# Editing a minibinder against a polyketide cyclase

The target was a polyketide cyclase from Alphaproteobacteria: MSKDTDLTLERTLNAPRDLVWRAWTTPEHLRKWWAPKPYETTEVEMDLRPGGKFRARMIGPDDFDTGDKGEGCFLEIVEGEKIVWTTALAGGWRPNAPDGEECGGLIFTAVLTFSDAGDGRTHYRVLAMHTTPEGAKAHADMGFHEGWGTCADQLGEVAATLKG

The starting design was an 80-residue minibinder: SELEEEIKERLTSVAEYFKRIYESDLVEVEAEVEEEDGIFIVDVRVRLNLDGKDYEREKRVRSNLAILFKKIMRVIKEAR

A model of the two together, with the target as the first chain:
């Protein structure tokens, strides 16, 4: 990690890049992997363009339900290569309240990159950039690597089920 | 175990961070952690001061590690 405000996750996924991309960018597929089991993603709002809304409702055991909260905003889309989104903004570039309903109330920007790893596989990289080192540490302590890692493994599994 | 102690320390650290950042009524979060075969059982005790009065709430959470913190953060938020 080049900065103490940043967290990273990397995976080599056993699916071609175009299928991994499709599993990420198609709401019906994203619902299958976005939440670590046994949690489920029940609603996905994805306007995949700079300034577009990104929201995923998650439910789970013991009446866990994120409800209609947790709206973020896409910042950059490079077809098949890169997705950037942030919890700091809602759709239409509107600032979110700092009271922190998403990801335990953390403000971060995620940079996701997709590249070919050979043999029909994909390098999947996540960079989560935070406002302070303390925020990044809190995110790590809350299970960034465990949560994003499990979901990335699930992404690879879903992508492998898709047909070209 | 080392993993149980690690999780307890991480929970304490997260609670102190949010207390400082959001100037909340949250006084203290304590946790007792047990783990077996990837399943964590955590007894969370949250202490609050609301309008000058002390309150305490306890909740038992059972979860794998991937979602444990989401569940516990919800307990902390709902204690208010």
């Amino acid at each position: 990690m080049s900065k103490d405000t940043d967290l990273t996750l990397e995976r080599t996924l056993n699916a071609p890049r175009d299928l991994v991309w499709r599993a990420w960018t198609t709401p019906e597929h994203l619902r299958k992997w976005w939440a670590p089991k046994p949690y489920e993603t029940t609603e996905v709002e994805m306007d995949l363009r700079p300034g577009g809304k990104f929201r995923a409702r998650m439910i789970g055991p013991d009446d866990f339900d994120t409800g209609d909260k947790g709206e973020g905003c896409f910042l950059e889309i490079v077809e098949g290569e890169k997705i950037v989104w942030t919890t700091a903004l809602a759709g239409g570039w509107r600032p979110n309240a700092p009271d922190g309903e998403e990801c335990g109330g953390l403000i971060f920007t995620a940079v996701l990159t997709f590249s070919d790893a050979g043999d029909g596989r994909t390098h999947y990289r996540v960079l989560a950039m935070h406002t302070t080192p303390e925020g990044a540490k809190a995110h790590a302590d809350m299970g960034f690597h465990e949560g994003w890692g499990t979901c990335a493994d699930q992404l690879g599994e879903v992508a492998a089920t898709l047909k070209g | 175990s080392e993993l149980e102690e690690e999780i307890k320390e991480r929970l304490t650290s997260v609670a102190e961070y949010f207390k400082r950042i959001y100037e909340s009524d949250l006084v203290e979060v304590e946790a007792e952690v047990e783990e077996e075969d990837g399943i964590f059982i955590v007894d969370v005790r949250v202490r609050l001061n609301l309008d000058g009065k002390d309150y305490e709430r306890e909740k038992r959470v059972r979860s794998n590690l991937a979602i444990l913190f989401k569940k516990i953060m919800r307990v902390i938020k709902e204690a208010r």

The site combined a helical stretch of the target, from E134 to T150, with loops carrying P36, Y39, D62, F64 and C103. The binder's first helix faced the helical stretch, while its second helix and the preceding loop reached toward P36 and F64.

All structures and outcomes here were predicted by a model, and binding was never measured. Each variant was made from the running best and compared with it; edited positions always belong to the binder.

## Y17G/K70E

Y17 rested on target E134, G135 and A138, and K70 on target M58 and F64. The variant was inferior by the score, and the model could not place it reliably. Losing a ring and putting an acid beside nonpolar residues could both have contributed.

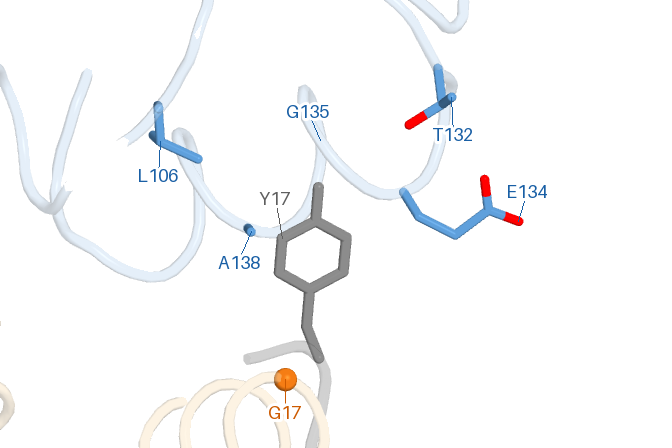
Y17G near target E134, G135 and A138, with the old side chain gray, the new one orange and target residues blue. Throughout, dashed lines are the polar contacts of just the one model drawn; the text follows the consensus of the predictions, so the two can differ.

## Y17D/F69A

Both edits replaced rings: Y17 on the target helix around A138, and F69 against target D141 and M142. Predicted affinity decreased sharply, and no dependable pose emerged. The shorter side chains probably left much of this surface uncovered.

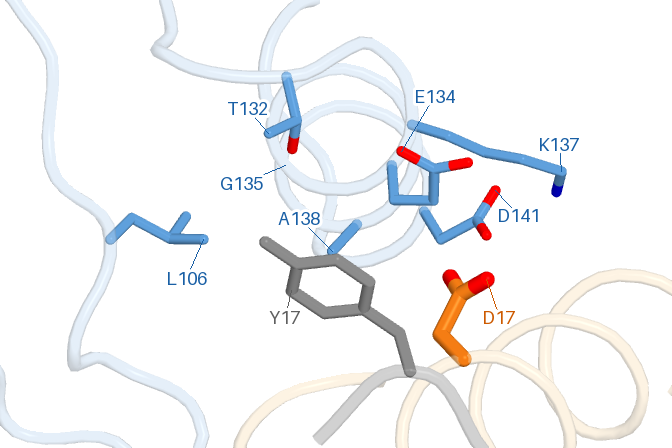
Y17D near target E134, K137 and A138.

## R10Y/I67W

R10 lay against target D141, hydrogen-bonded to its backbone and formed a salt bridge with target E146. I67 touched target P36 and Y39. This pair was far inferior by the score, with the binder's position uncertain. Tyrosine cannot form that salt bridge, and tryptophan may have crowded the loop.

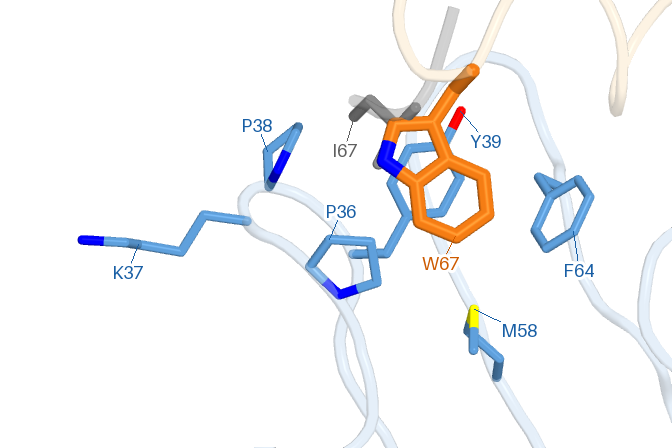
I67W near target P36, P38 and Y39.

## K70M

K70 lay against target M58 and F64. Predicted affinity increased, making this the running best. M70 kept the F64 contact, and its flexible, uncharged chain probably suited a nonpolar patch where lysine's charge would be costly to bury.

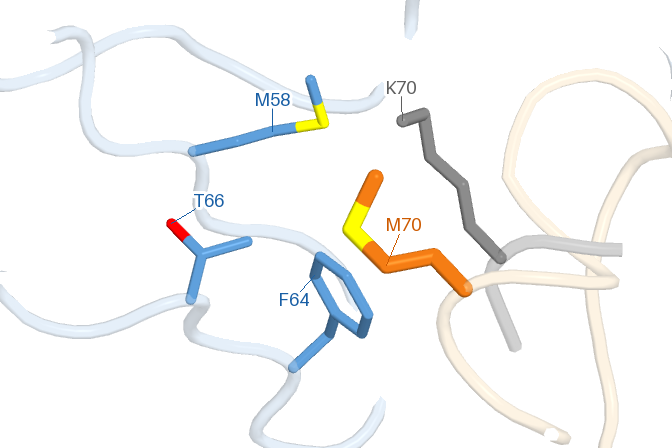
K70M near target M58 and F64.

## Y17K/F69K

Lysines replaced Y17, beside target A138, and F69, beside target M142. The result was a large decrease in predicted affinity and no trustworthy pose. Although target acids lay nearby, positive charges apparently could not stand in for the two rings.

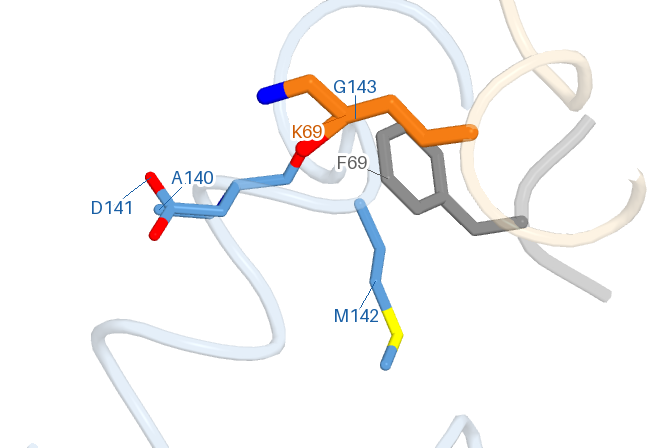
F69K near target D141, M142 and G143.

## K77M

K77, on the second helix, touched target E101. By the score the variant was far inferior, and its placement was unresolved. Removing a charge beside an acid might have mattered in this design, but one contact poorly explained so large a change.

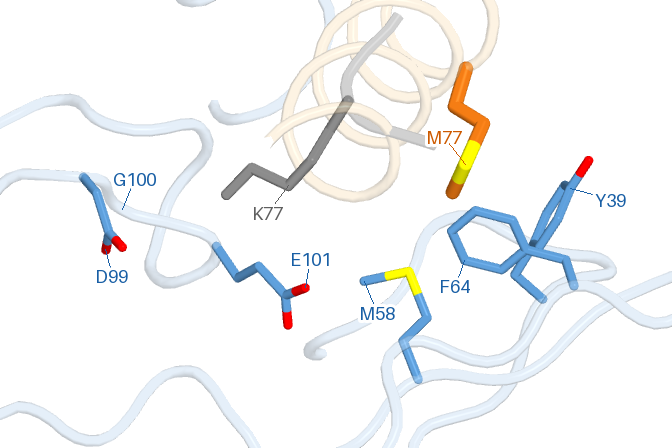
K77M near target D99 and E101, with the variant laid onto the earlier design's pose.

## F69G/M70F

F69 contacted target D141 and M142, and M70 contacted target F64. Predicted affinity decreased steeply, leaving no credible arrangement of the complex. Glycine removes packing and tends to weaken helices, so the ring at 70 could not be judged separately.

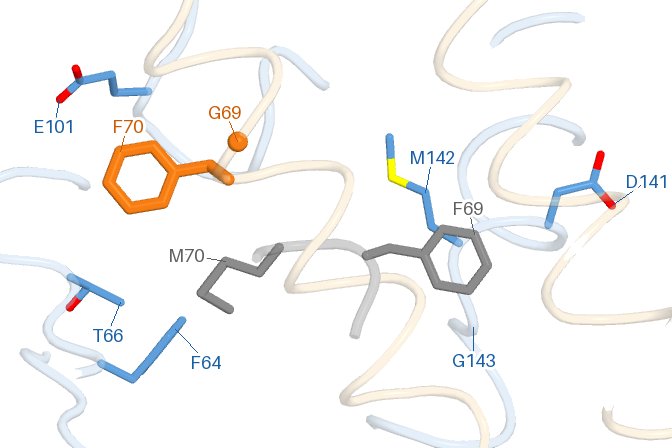
F69G/M70F near target F64 and M142, with the variant laid onto the earlier design's pose.

## R10Y

R10 now hydrogen-bonded to the backbones of target A140 and D141 while pairing with target E146. The single edit proved far inferior by the score, and the model found no convincing pose. Arginine's charged tip can donate several hydrogen bonds at once, which tyrosine probably could not replace.

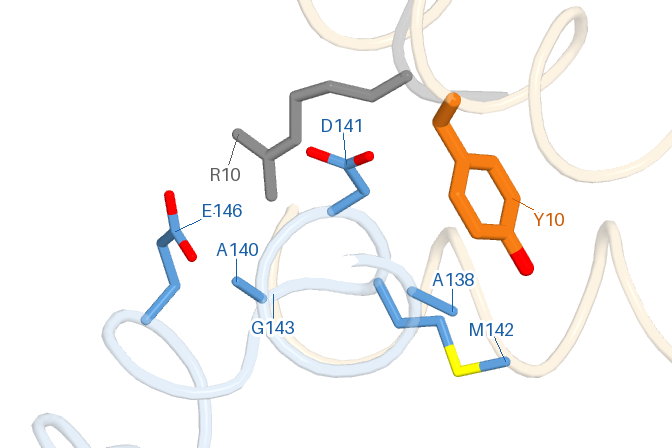
R10Y near target A140, D141 and E146, with the variant laid onto the earlier design's pose.

## K71R

In the running best, K71 leaned on target F64. The variant was superior by the score and was carried forward. R71 formed a salt bridge with target D62, as lysine had in the starting design; arginine may have held it more steadily. Elsewhere, binder Y17 gained contacts with target L106 and M142, and binder F18 with target C103.

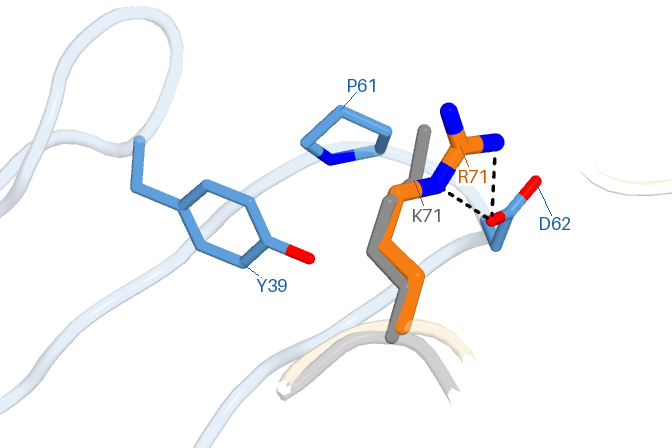
K71R near target Y39, P61 and D62, with the old binder laid onto the new pose.

## R10S/Y22M

R10 engaged target A140, D141 and E146, while Y22 touched target C103. A large decrease in predicted affinity followed, with no reliable pose. Serine lacks arginine's reach and charge, a plausible cause, though Y22M may also have contributed.

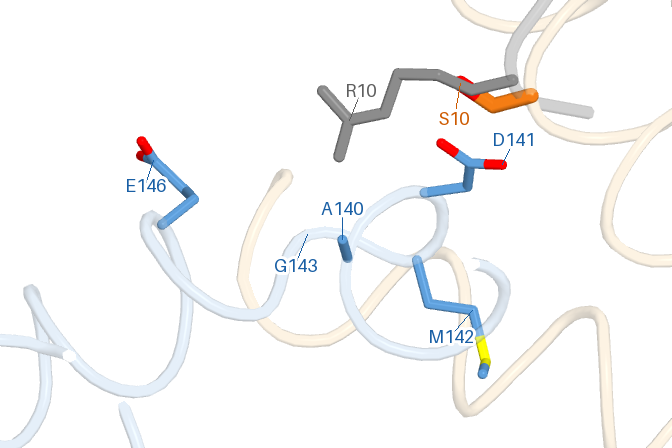
R10S near target A140, D141 and E146.

## F69L/M70E

F69 covered target M142 and G143, and M70 sat against target P36, Y39 and F64. This variant was inferior by the score. L69 kept only M142, which E70 merely grazed, and binder R74 lost its hydrogen bond to the backbone of target D63. Reduced nonpolar packing at both positions was a likely reason.

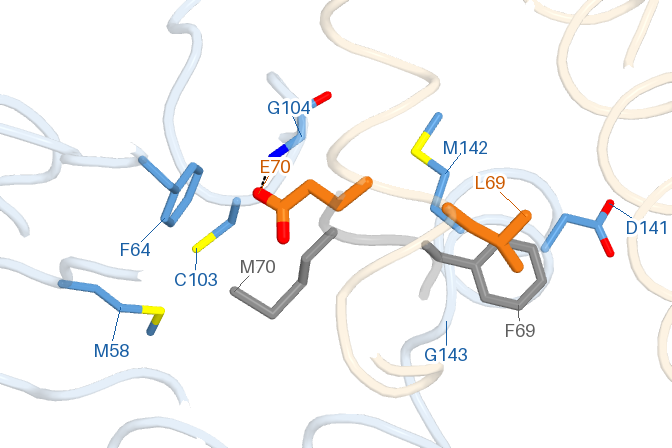
F69L/M70E near target F64, M142 and G143.

## Y17M/R74Y

Y17 spanned target L106, E134, G135, A138 and M142. R74 touched target F64 and hydrogen-bonded to the backbone of target D63. Predicted affinity decreased. M17 reached only A138 and M142, Y74 kept only F64, and the binder shifted, trading several other contacts. Either narrower packing or the lost hydrogen bond could have been responsible.

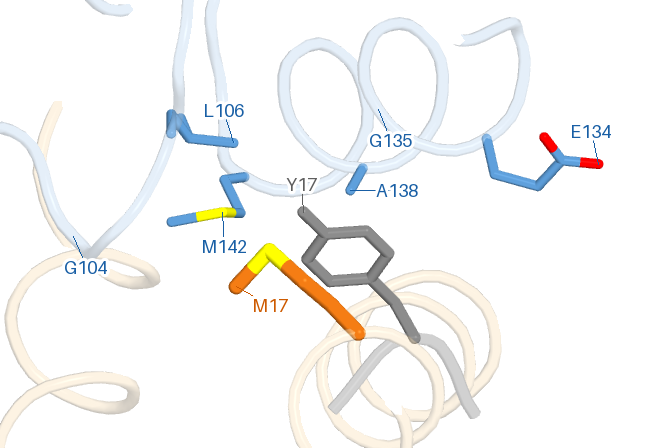
Y17M near target L106, A138 and M142.

## I21G

I21, in the first helix, had no persistent target contact. Replacing it gave a design far inferior by the score. G21 had none either, but binder S13 lost its hydrogen bond to target K137, and binder M70 left target P36. Glycine may have loosened the helix that positioned the interface.

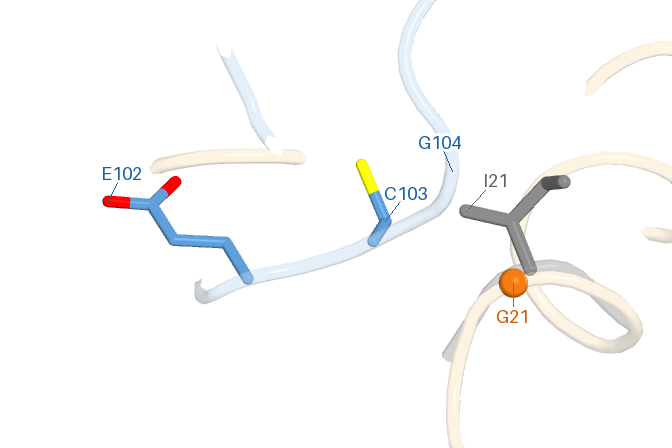
I21G near target E102, C103 and G104.

## Y17F/F18L

Y17 covered the patch from target L106 to M142, and F18 touched target C103 and M142. Predicted affinity increased, and the pair entered the running best. F17 retained all of tyrosine's partners, suggesting that the hydroxyl was dispensable. L18 had no lasting target contact, so the contacts did not explain the gain.

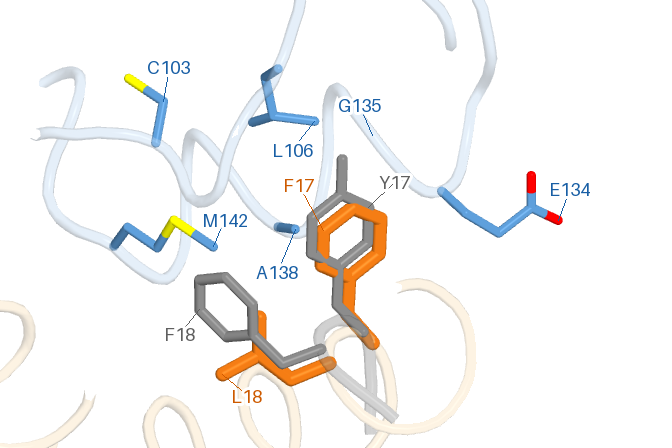
Y17F/F18L near target C103, L106, A138 and M142.

## L18F

This edit restored phenylalanine where L18 made no regular target contact. The score rated it inferior. F18 did not settle against the target either, while binder F17 lost target E134 and G135, and binder F69 lost target G143, despite gains elsewhere. Leucine was thus preferred alongside F17, perhaps because it let neighboring rings seat better.

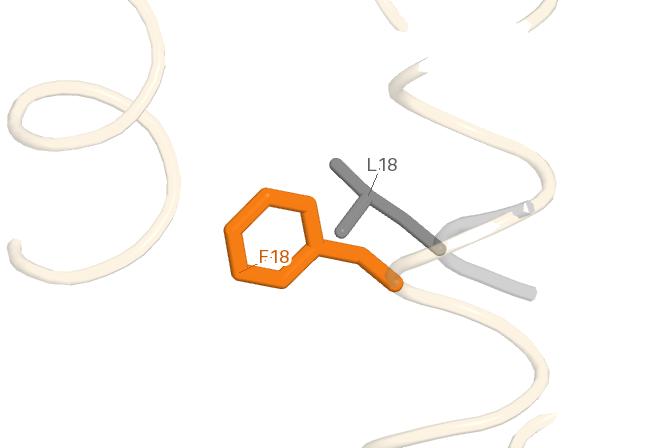
L18F, with no target residue close enough to be drawn.

## F69D/R71Y

F69 lay on target M142 and G143, and R71 paired with target D62. Predicted affinity decreased greatly, and the pose became uncertain. An acid near target D141 and the loss of the salt bridge were both plausible causes.

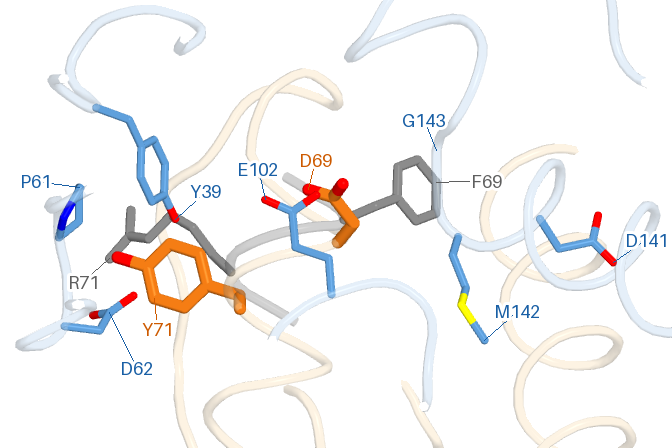
F69D/R71Y near target D62, D141 and M142, with the variant laid onto the earlier design's pose.

## R10K/M70L

R10 held target A140, D141 and E146, and M70 contacted target P36 and Y39. These conservative edits were far inferior by the score and yielded no dependable pose. Lysine keeps the charge but lacks arginine's broad hydrogen-bonding tip, and branched leucine may fit differently from methionine. Their effects could not be separated.

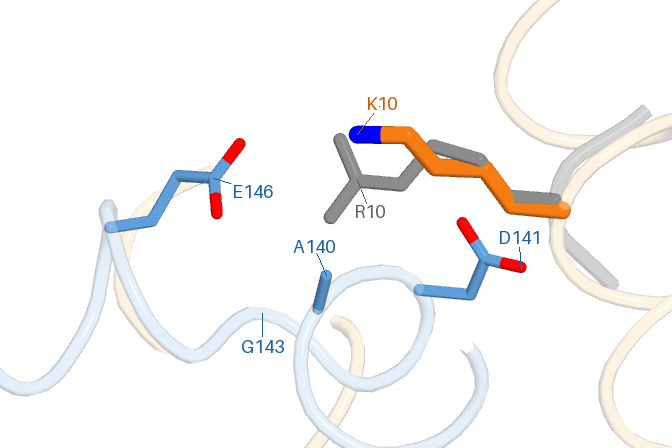
R10K near target A140, D141 and E146.

## F17Y/K77M

F17 contacted target L106, E134, G135, A138 and M142, while K77 formed a salt bridge with target E101. The variant was superior by the score and became the running best. Y17 kept every partner except L106, M77 had no stable target contact, and binder F69 gained target E146. The contacts offered no clear explanation, and neither edit could be credited alone. K77M had fared badly in an earlier design, so its effect apparently depended on the surrounding sequence.

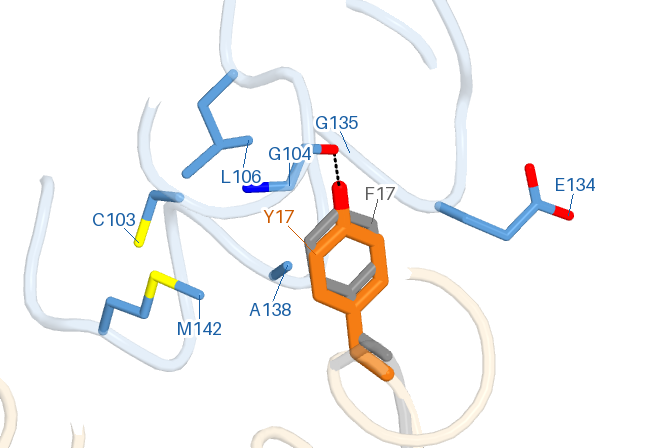
F17Y near target L106, E134, A138 and M142.

## The best design

The overall best carried F18L/K70M/K71R/K77M: SELEEEIKERLTSVAEYLKRIYESDLVEVEAEVEEEDGIFIVDVRVRLNLDGKDYEREKRVRSNLAILFMRIMRVIMEAR

It was far superior to the start by the score, with a confidently predicted interface.

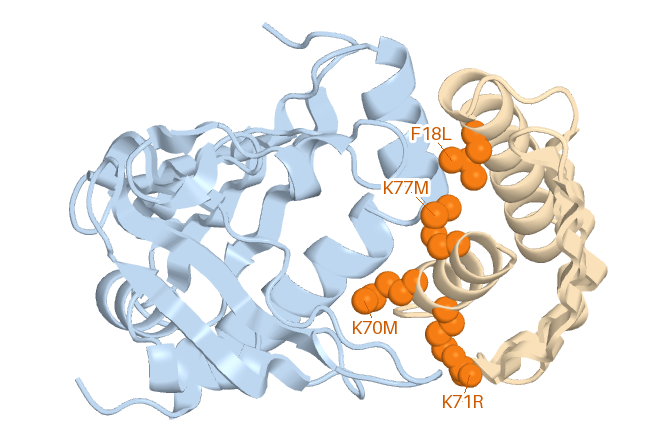
The final complex, with the target pale blue, the binder pale orange and side chains that differ from the start as orange spheres.

## What this target wants

At the target's helical stretch, the predictions favored arginine at binder position 10, joining E146 and the A140/D141 backbone. They also favored aromatic rings: tyrosine or phenylalanine at 17 over A138, and phenylalanine at 69 over M142. The evidence for both rings came from paired edits.

At the loops, they favored methionine at binder position 70, near target P36 and Y39, and arginine at 71, facing target D62. The best design also kept binder I67 on target P36 and Y39, and binder R74 on target D63 and F64. Away from direct contact, leucine was preferred to phenylalanine at 18, and isoleucine to glycine at 21.

The predictions argued against replacing R10, putting small or charged residues at 17 or 69, placing an acid at 70, or introducing glycine into the interface helices.